# Design review: an antibody Fv against a head-tail connector protein

Target, a head-tail connector protein: MNMYIDYEFYSALGGEIPQDEFNKYAIRATKYIDYNTFNRIEEVTEEIKIATCEIADLIYKSNLEGNKEVQSESIGSHSVTYSTNNKTIEQKAYDILKMYLDSDLLYRGV

Starting Fv, numbered sequentially along each chain: VH: QVQLVQSGAEVKKPGASVKVSCKASGYNFAKSATNWMRQAPGQGLEWMGWIFHYRNNTKYADKFQGRVTFTLDTSISTAYMELSRLRSDDTAVYYCARGEKYFSLLHYWGQGTLVTVSS VL: DVVMTQSPLSLPVTLGQPASISCRSSQSVLDFDGNNYLHWYLQKPGQSPQLLIYKASNRASGVPDRFSGSGSGTDFTLKISRVEAEDVGVYYCMQSLNLRFTFGQGTKLEIK

The two are predicted to dock like this:
């Protein structure tokens, strides 16, 4: 399993994801980090682990709110605002990366 | 440069409370965590717990659970440790500390705050 | 809680001679990520502690290369290849696995 965090570390930081769902979001957060760092991470620092926890929570909270809004809005005439805010979620996730990770890891090259 | 500057020494009576401050500079306070330790005279280091600044969540060592509270004032980059119902065996130097890449590493330490509890 | 046991507790050493300090944990501090969450600190007389070695074997910035750490799981060693006068103080191991921290009792290094 390719994750930067385990449940014990995540839970110690007060994470909100239930244990039986944790791996799904930890894997997604890890993949998001690897993608945006171009697989440059060689040393898993606790700053990277903290960023992974925060991104996992962000994805979980967004999906919980998105599922809730989609379920309630699919019956009504209103569009789901949070489903159109995928760029806002991605921006928040990238802001977390910028907060914790060295700029060398985020540099796009060329 | 990273600096942690603690409040000055205090003398307290048994049953009182003490609040030690730890003012931080030279790093992003919001992404950090503050660890609290103490060292009784002639004794070893003892971890009291930590506060994670982004979530404002805490973990306390079992020995201090129910007597210690960690808080923050992010507007002045300051962490606080409050210990209540003081006893004479709470006499110690209290330290704050933080790390660079590892929140659990204690790379930067405050100068220490002597708290003396005497009748 | 994970109990950290240091040996010896008092370590008189002749200047220029090697020194070795043992630290043993009651449970493994090797995480699933392959890292040993075991660190070494020095508290010089009248000073705050300072980090020497992190994750068992990595020297902190500015730490002389005469200091080295080794070990894995439950059994760890700090070595000083040649003790100098400025190495006097109390050495602590500390484990941080799952963000619950425990210090060893300390080893007082003195020049005899």
């Amino acid at each position: 399993m390719n994750m930067y965090i385990d449940y014990e570390f995540y839970s110690a930081l007060g994470g909100e994801i239930p244990q039986d769902e944790f791996n799904k979001y930890a894997i997604r957060a890890t993949k998001y980090i690897d993608y945006n760092t171009f697989n440059r991470i060689e040393e898993v620092t606790e700053e990277i682990k903290i960023a992974t926890c925060e991104i996992a929570d962000l994805i979980y909270k967004s999906n919980l709110e998105g599922n809730k809004e989609v379920q309630s809005e699919s019956i009504g005439s209103h569009s789901v605002t949070y489903s159109t805010n995928n760029k806002t979620i991605e921006q928040k996730a990238y802001d977390i990366l910028k907060m914790y990770l060295d700029s060398d890891l985020l540099y796009r090259g060329v | 440069q990273v600096q942690l500057v603690q409040s000055g020494a205090e003398v307290k009576k048994p049953g009182a409370s003490v609040k030690v401050s730890c003012k931080a500079s030279g790093y992003n306070f919001a992404k950090s965590a503050t660890n609290w330790m103490r060292q009784a005279p002639g004794q070893g280091l003892e971890w009291m717990g930590w506060i994670f600044h982004y979530r404002n969540n805490t973990k306390y060592a079992d020995k201090f659970q129910g007597r210690v509270t960690f808080t923050l004032d992010t507007s002045i980059s300051t962490a606080y440790m409050e210990l209540s119902r003081l006893r004479s065996d709470d006499t110690a130097v209290y330290y704050c500390a933080r790390g660079e890449k590892y929140f659990s590493l204690l790379h930067y330490w405050g100068q220490g705050t002597l708290v003396t509890v005497s009748s | 809680d994970v109990v950290m046991t240091q040996s010896p507790l008092s370590l008189p050493v002749t200047l220029g001679q090697p020194a070795s300090i043992s630290c043993r944990s009651s449970q493994s501090v090797l995480d699933f990520d392959g890292n040993n969450y075991l660190h070494w600190y020095l508290q010089k007389p009248g000073q705050s502690p300072q980090l020497l070695i992190y994750k068992a074997s990595n020297r902190a910035s500015g730490v002389p290369d005469r200091f080295s750490g080794s070990g894995s799981g439950t059994d760890f060693t700090l070595k000083i290849s040649r003790v100098e006068a400025e190495d006097v103080g109390v050495y602590y191991c500390m484990q941080s696995l799952n963000l619950r921290f425990t210090f060893g009792q300390g080893t007082k290094l003195e020049i005899k």

Every structure and binding outcome described here is computed rather than measured.

## Round 1: heavy-chain K101S + light-chain D31E + Y37E

In this triple mutant, predicted target binding is enhanced over the start. Heavy-chain K101 lies against target T45 and makes backbone hydrogen bonds with E46 and E47; serine instead touches E46 and hydrogen-bonds to E47. Its neighbor, heavy-chain Y102, trades contacts at target E43 and T45 for E47, I50 and Y100, plausibly a better setting for a ring.

Light-chain D31E keeps the salt bridge to target K49 and sheds a like-charge approach to D6, while light-chain Y37E gives up contact with target E46 and a hydrogen bond to K49. No edit can be credited alone, and all three carry forward as the running best.

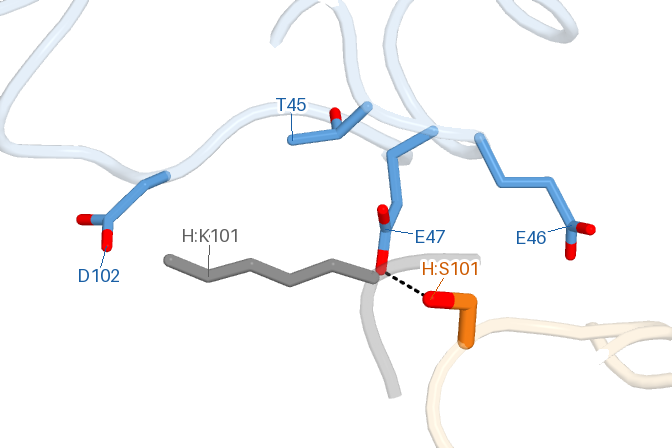
Heavy-chain K101S near target T45, E46 and E47, with the old side chain gray, the new one orange and target residues blue. Each close-up shows one of several predicted models, with close polar atoms joined by dashes; the discussion ignores those that don't recur across predictions.

## Round 2: light-chain D33F

With D33F in place, the binder is predicted to underperform the running best by a wide margin. The aspartate touches target V44 and forms a salt bridge with K49, which phenylalanine cannot do. That loss is a likely cause, but the variant cannot be placed reliably, so its contacts are unknown. The edit is dropped.

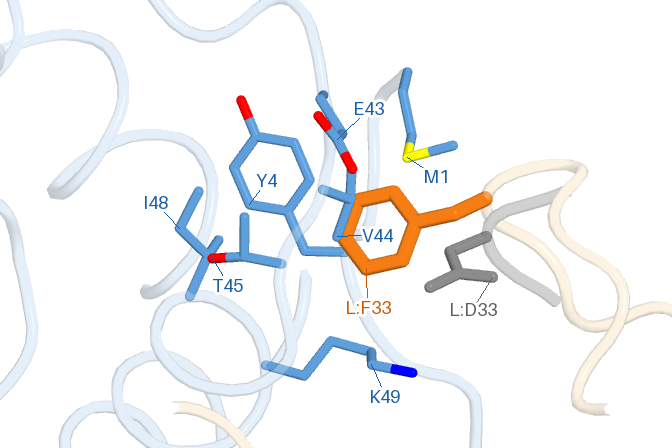
Light-chain D33F, laid onto the earlier pose, near target V44 and K49.

## Round 3: light-chain F32E

Introduced into the binder, F32E gives a predicted affinity that is severely compromised. The phenylalanine lies along target M3, Y4, I5 and D6. Glutamate gives up that surface and brings a negative charge close to D6, probably adding repulsion to lost packing. New hydrogen bonds elsewhere do not compensate, and phenylalanine stays.

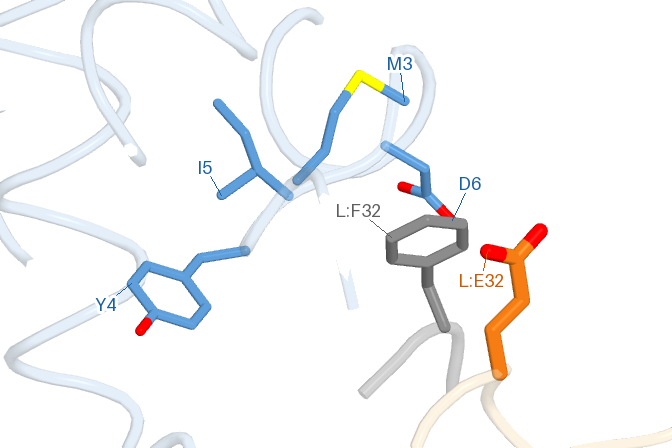
Light-chain F32E beside target M3, Y4, I5 and D6.

## Round 4: heavy-chain F52L + R55Y + light-chain E31Y

The model suggests that these edits leave affinity far lower than before. Heavy-chain F52L keeps target I50 but loses L13. Heavy-chain R55Y exchanges a hydrogen bond to the target L13 backbone and a salt bridge with E54 for packing against E54 and Y100. Light-chain E31Y gains contacts with target D6 and F9 but forfeits the K49 salt bridge.

Added ring contacts seem a poor trade for charge pairs, although the edits cannot be separated. None is kept.

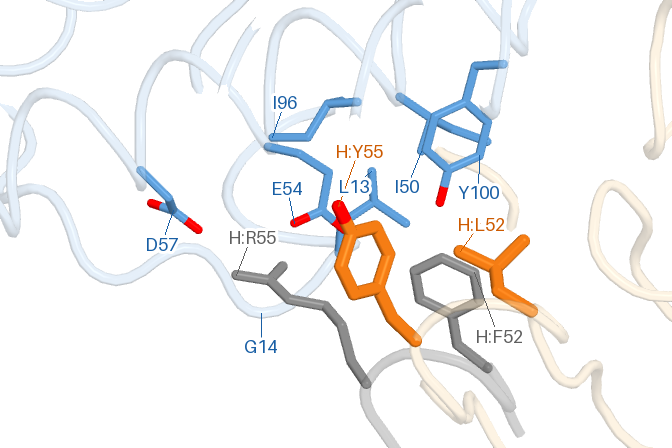
Heavy-chain F52L + R55Y with target L13, I50, E54 and Y100.

## Round 5: heavy-chain Y54K

Introducing Y54K is expected to lower binding sharply. The tyrosine rests against target M99, whereas the lysine only grazes target D102, and the Fv adopts a different pose. A ring against methionine may help fix the binder's orientation in a way that a flexible, charged side chain does not. The running best stands.

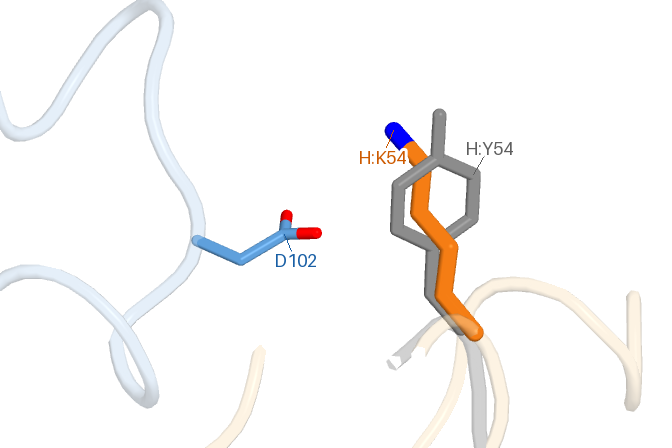
Heavy-chain Y54K near target D102, with the old binder laid onto the new pose.

## Round 6: heavy-chain F52M + R55N + Y102T

This mutant looks like a long step backward in the prediction. F52M loses target L13 while keeping I50. R55N reduces the salt bridge with target E54 to a hydrogen bond and releases the L13 backbone. Y102T leaves target I50 and Y100, only brushing E46 and E47.

The pose shifts, and heavy-chain N57 and F103 also lose target L13. A general loosening around that leucine may explain the result, with no single edit to blame. All three are discarded.

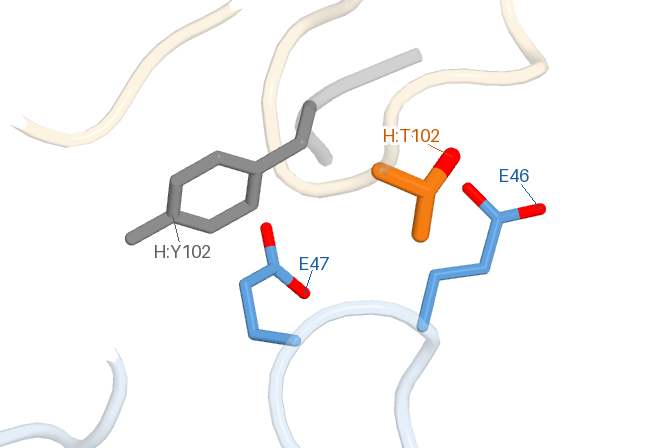
Heavy-chain Y102T near target E46 and E47, with the old binder laid onto the new pose.

## Round 7: light-chain E31V

In mutant E31V, computed target binding is diminished. The glutamate pairs with target K49, while valine finds no lasting partner. As a single edit, this gives cleaner evidence than round 4 that an acid is useful here. Glutamate is retained.

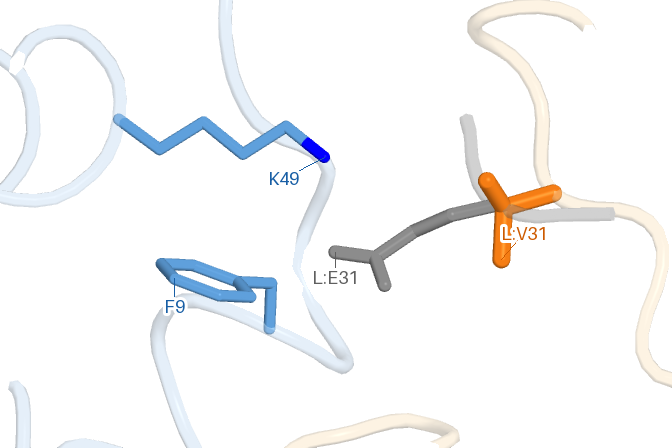
Light-chain E31V with target F9 and K49.

## Round 8: heavy-chain S101T + light-chain E31D + F32L

With these edits in place, the modelled binder underperforms the running best. Heavy-chain S101T moves its hydrogen bond from target E47 to E46. Light-chain E31D preserves the salt bridge to target K49, and light-chain F32L keeps only I5 of the target stretch from M3 to D6. The smaller footprint is a plausible cost, consistent with round 3, but is not isolated here. The set is dropped.

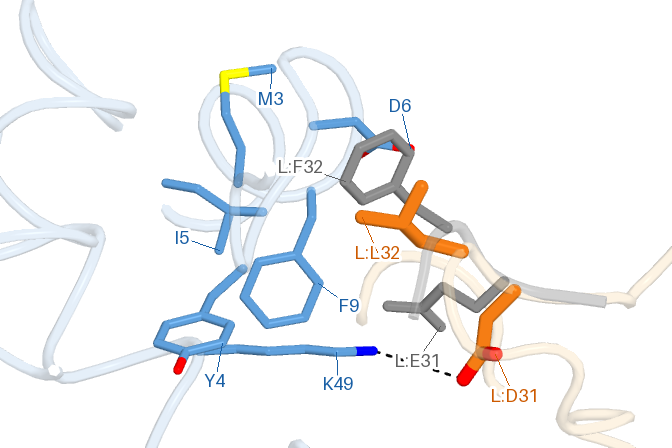
Light-chain E31D + F32L with target M3 to D6, F9 and K49.

## Round 9: heavy-chain F103T

Introduced into the running best, F103T compromises predicted affinity. The phenylalanine spans target L13, E46 and I50, and its backbone hydrogen-bonds to E46. Threonine makes only faint contact with E46 and is presumably too short to cover the two hydrophobic residues. Phenylalanine remains.

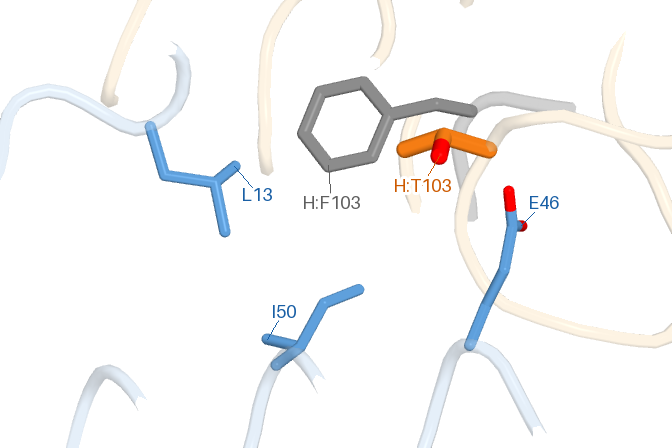
Heavy-chain F103T with target L13, E46 and I50.

## Round 10: light-chain F32W

The model suggests that F32W leaves affinity lower than before. Tryptophan retains the contacts with target M3, I5 and D6 and adds a hydrogen bond to the M3 backbone, but loses Y4. These contacts do not clearly explain the decline; the larger ring may simply fit less well. The edit is not kept.

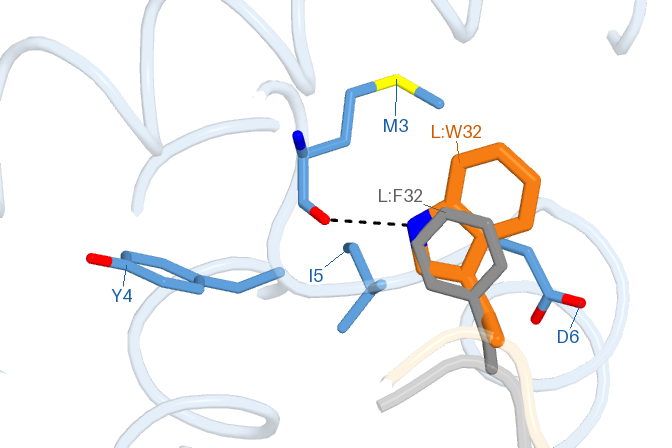
Light-chain F32W beside target M3, Y4, I5 and D6.

## Round 11: heavy-chain R55H + Y102F + S104R

Introducing these edits is predicted to lower binding. R55H still hydrogen-bonds to target E54 but loses the salt bridge and the bond to the L13 backbone. Y102F keeps its packing but loses a backbone hydrogen bond to target E46. S104R replaces hydrogen bonds to target E46 with a salt bridge and reaches F9, yet places a positive charge near K49, which may offset the gain. The individual costs are unresolved, and the running best is unchanged.

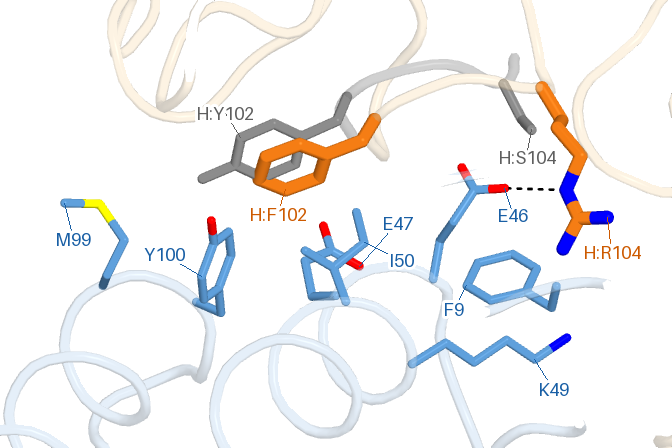
Heavy-chain Y102F + S104R with target F9, E46, E47, K49, I50 and Y100.

## Round 12: heavy-chain Y102P

The Y102P mutant looks like an improvement in predicted binding. Proline keeps the tyrosine's contacts with target E47 and I50, but not its contact with Y100 or its backbone hydrogen bond to E46. Elsewhere, heavy-chain K31 settles against target Y100 and heavy-chain R55 against target E54, while heavy-chain S101 loses its hydrogen bond to target E47.

The contacts alone do not explain the gain. Proline restricts the backbone and may hold CDR-H3 in a shape suited to binding. The edit joins the running best.

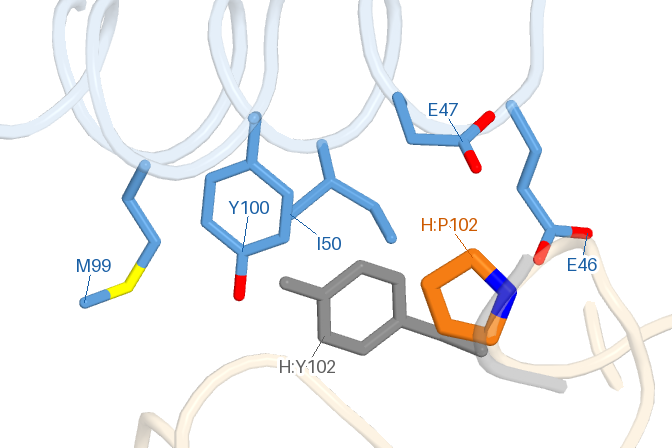
Heavy-chain Y102P with target E46, E47, I50 and Y100.

## Round 13: heavy-chain N57V

In mutant N57V, predicted binding is diminished relative to the new running best. The asparagine hydrogen-bonds to the target L13 backbone, whereas valine merely skims L13 and G14. This spot appears to need a polar partner for the backbone, so asparagine stays.

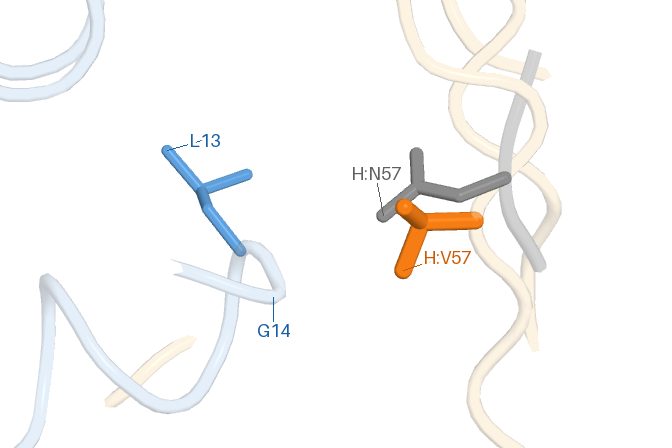
Heavy-chain N57V beside target L13 and G14.

## Round 14: light-chain N98Y

With N98Y in place, the binder is expected to fall far short of the running best. The asparagine sits against target E8 and hydrogen-bonds to the F9 backbone. Tyrosine may be too bulky for that close approach, but the variant yields no dependable pose to check this against. The edit is dropped.

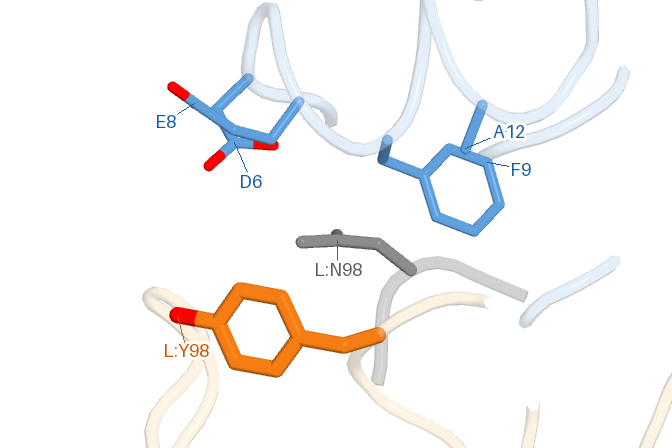
Light-chain N98Y, laid onto the earlier pose, near target D6, E8, F9 and A12.

## Final design: heavy-chain K101S + Y102P + light-chain D31E + Y37E

The best design combines rounds 1 and 12 and is predicted to bind far better than the start, with a confidently modelled interface.

Final Fv: VH: QVQLVQSGAEVKKPGASVKVSCKASGYNFAKSATNWMRQAPGQGLEWMGWIFHYRNNTKYADKFQGRVTFTLDTSISTAYMELSRLRSDDTAVYYCARGESPFSLLHYWGQGTLVTVSS VL: DVVMTQSPLSLPVTLGQPASISCRSSQSVLEFDGNNELHWYLQKPGQSPQLLIYKASNRASGVPDRFSGSGSGTDFTLKISRVEAEDVGVYYCMQSLNLRFTFGQGTKLEIK

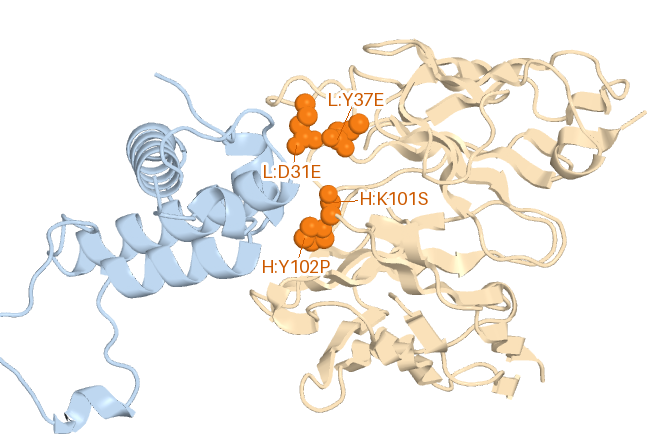
The whole final complex, with the target pale blue, the binder pale orange and side chains that differ from the start as orange spheres.

## What this target wants from a binder

The predictions favor acids at light-chain 31 and 33, paired with target K49. They also favor rings at the packing sites: light-chain F32 along target M3 to D6, heavy-chain Y54 against target M99, and heavy-chain F103 over target L13 and I50. Asparagines at heavy-chain 57 and light-chain 98 supply compact hydrogen-bonding partners for the target backbone, and proline is preferred to tyrosine at heavy-chain 102.

Support is less direct for residues changed only in combination: heavy-chain F52 on target L13 and I50, heavy-chain R55 paired with target E54 and D57, and the small heavy-chain serines 101 and 104 beside target E46.

The predictions argue against removing either acid facing target K49, putting an acid at light-chain 32 beside target D6, shrinking the rings that cover target L13, or replacing the backbone-binding asparagines with hydrophobic or bulky residues. Extra size is no sure gain: at light-chain 32, even tryptophan is predicted to do worse than phenylalanine.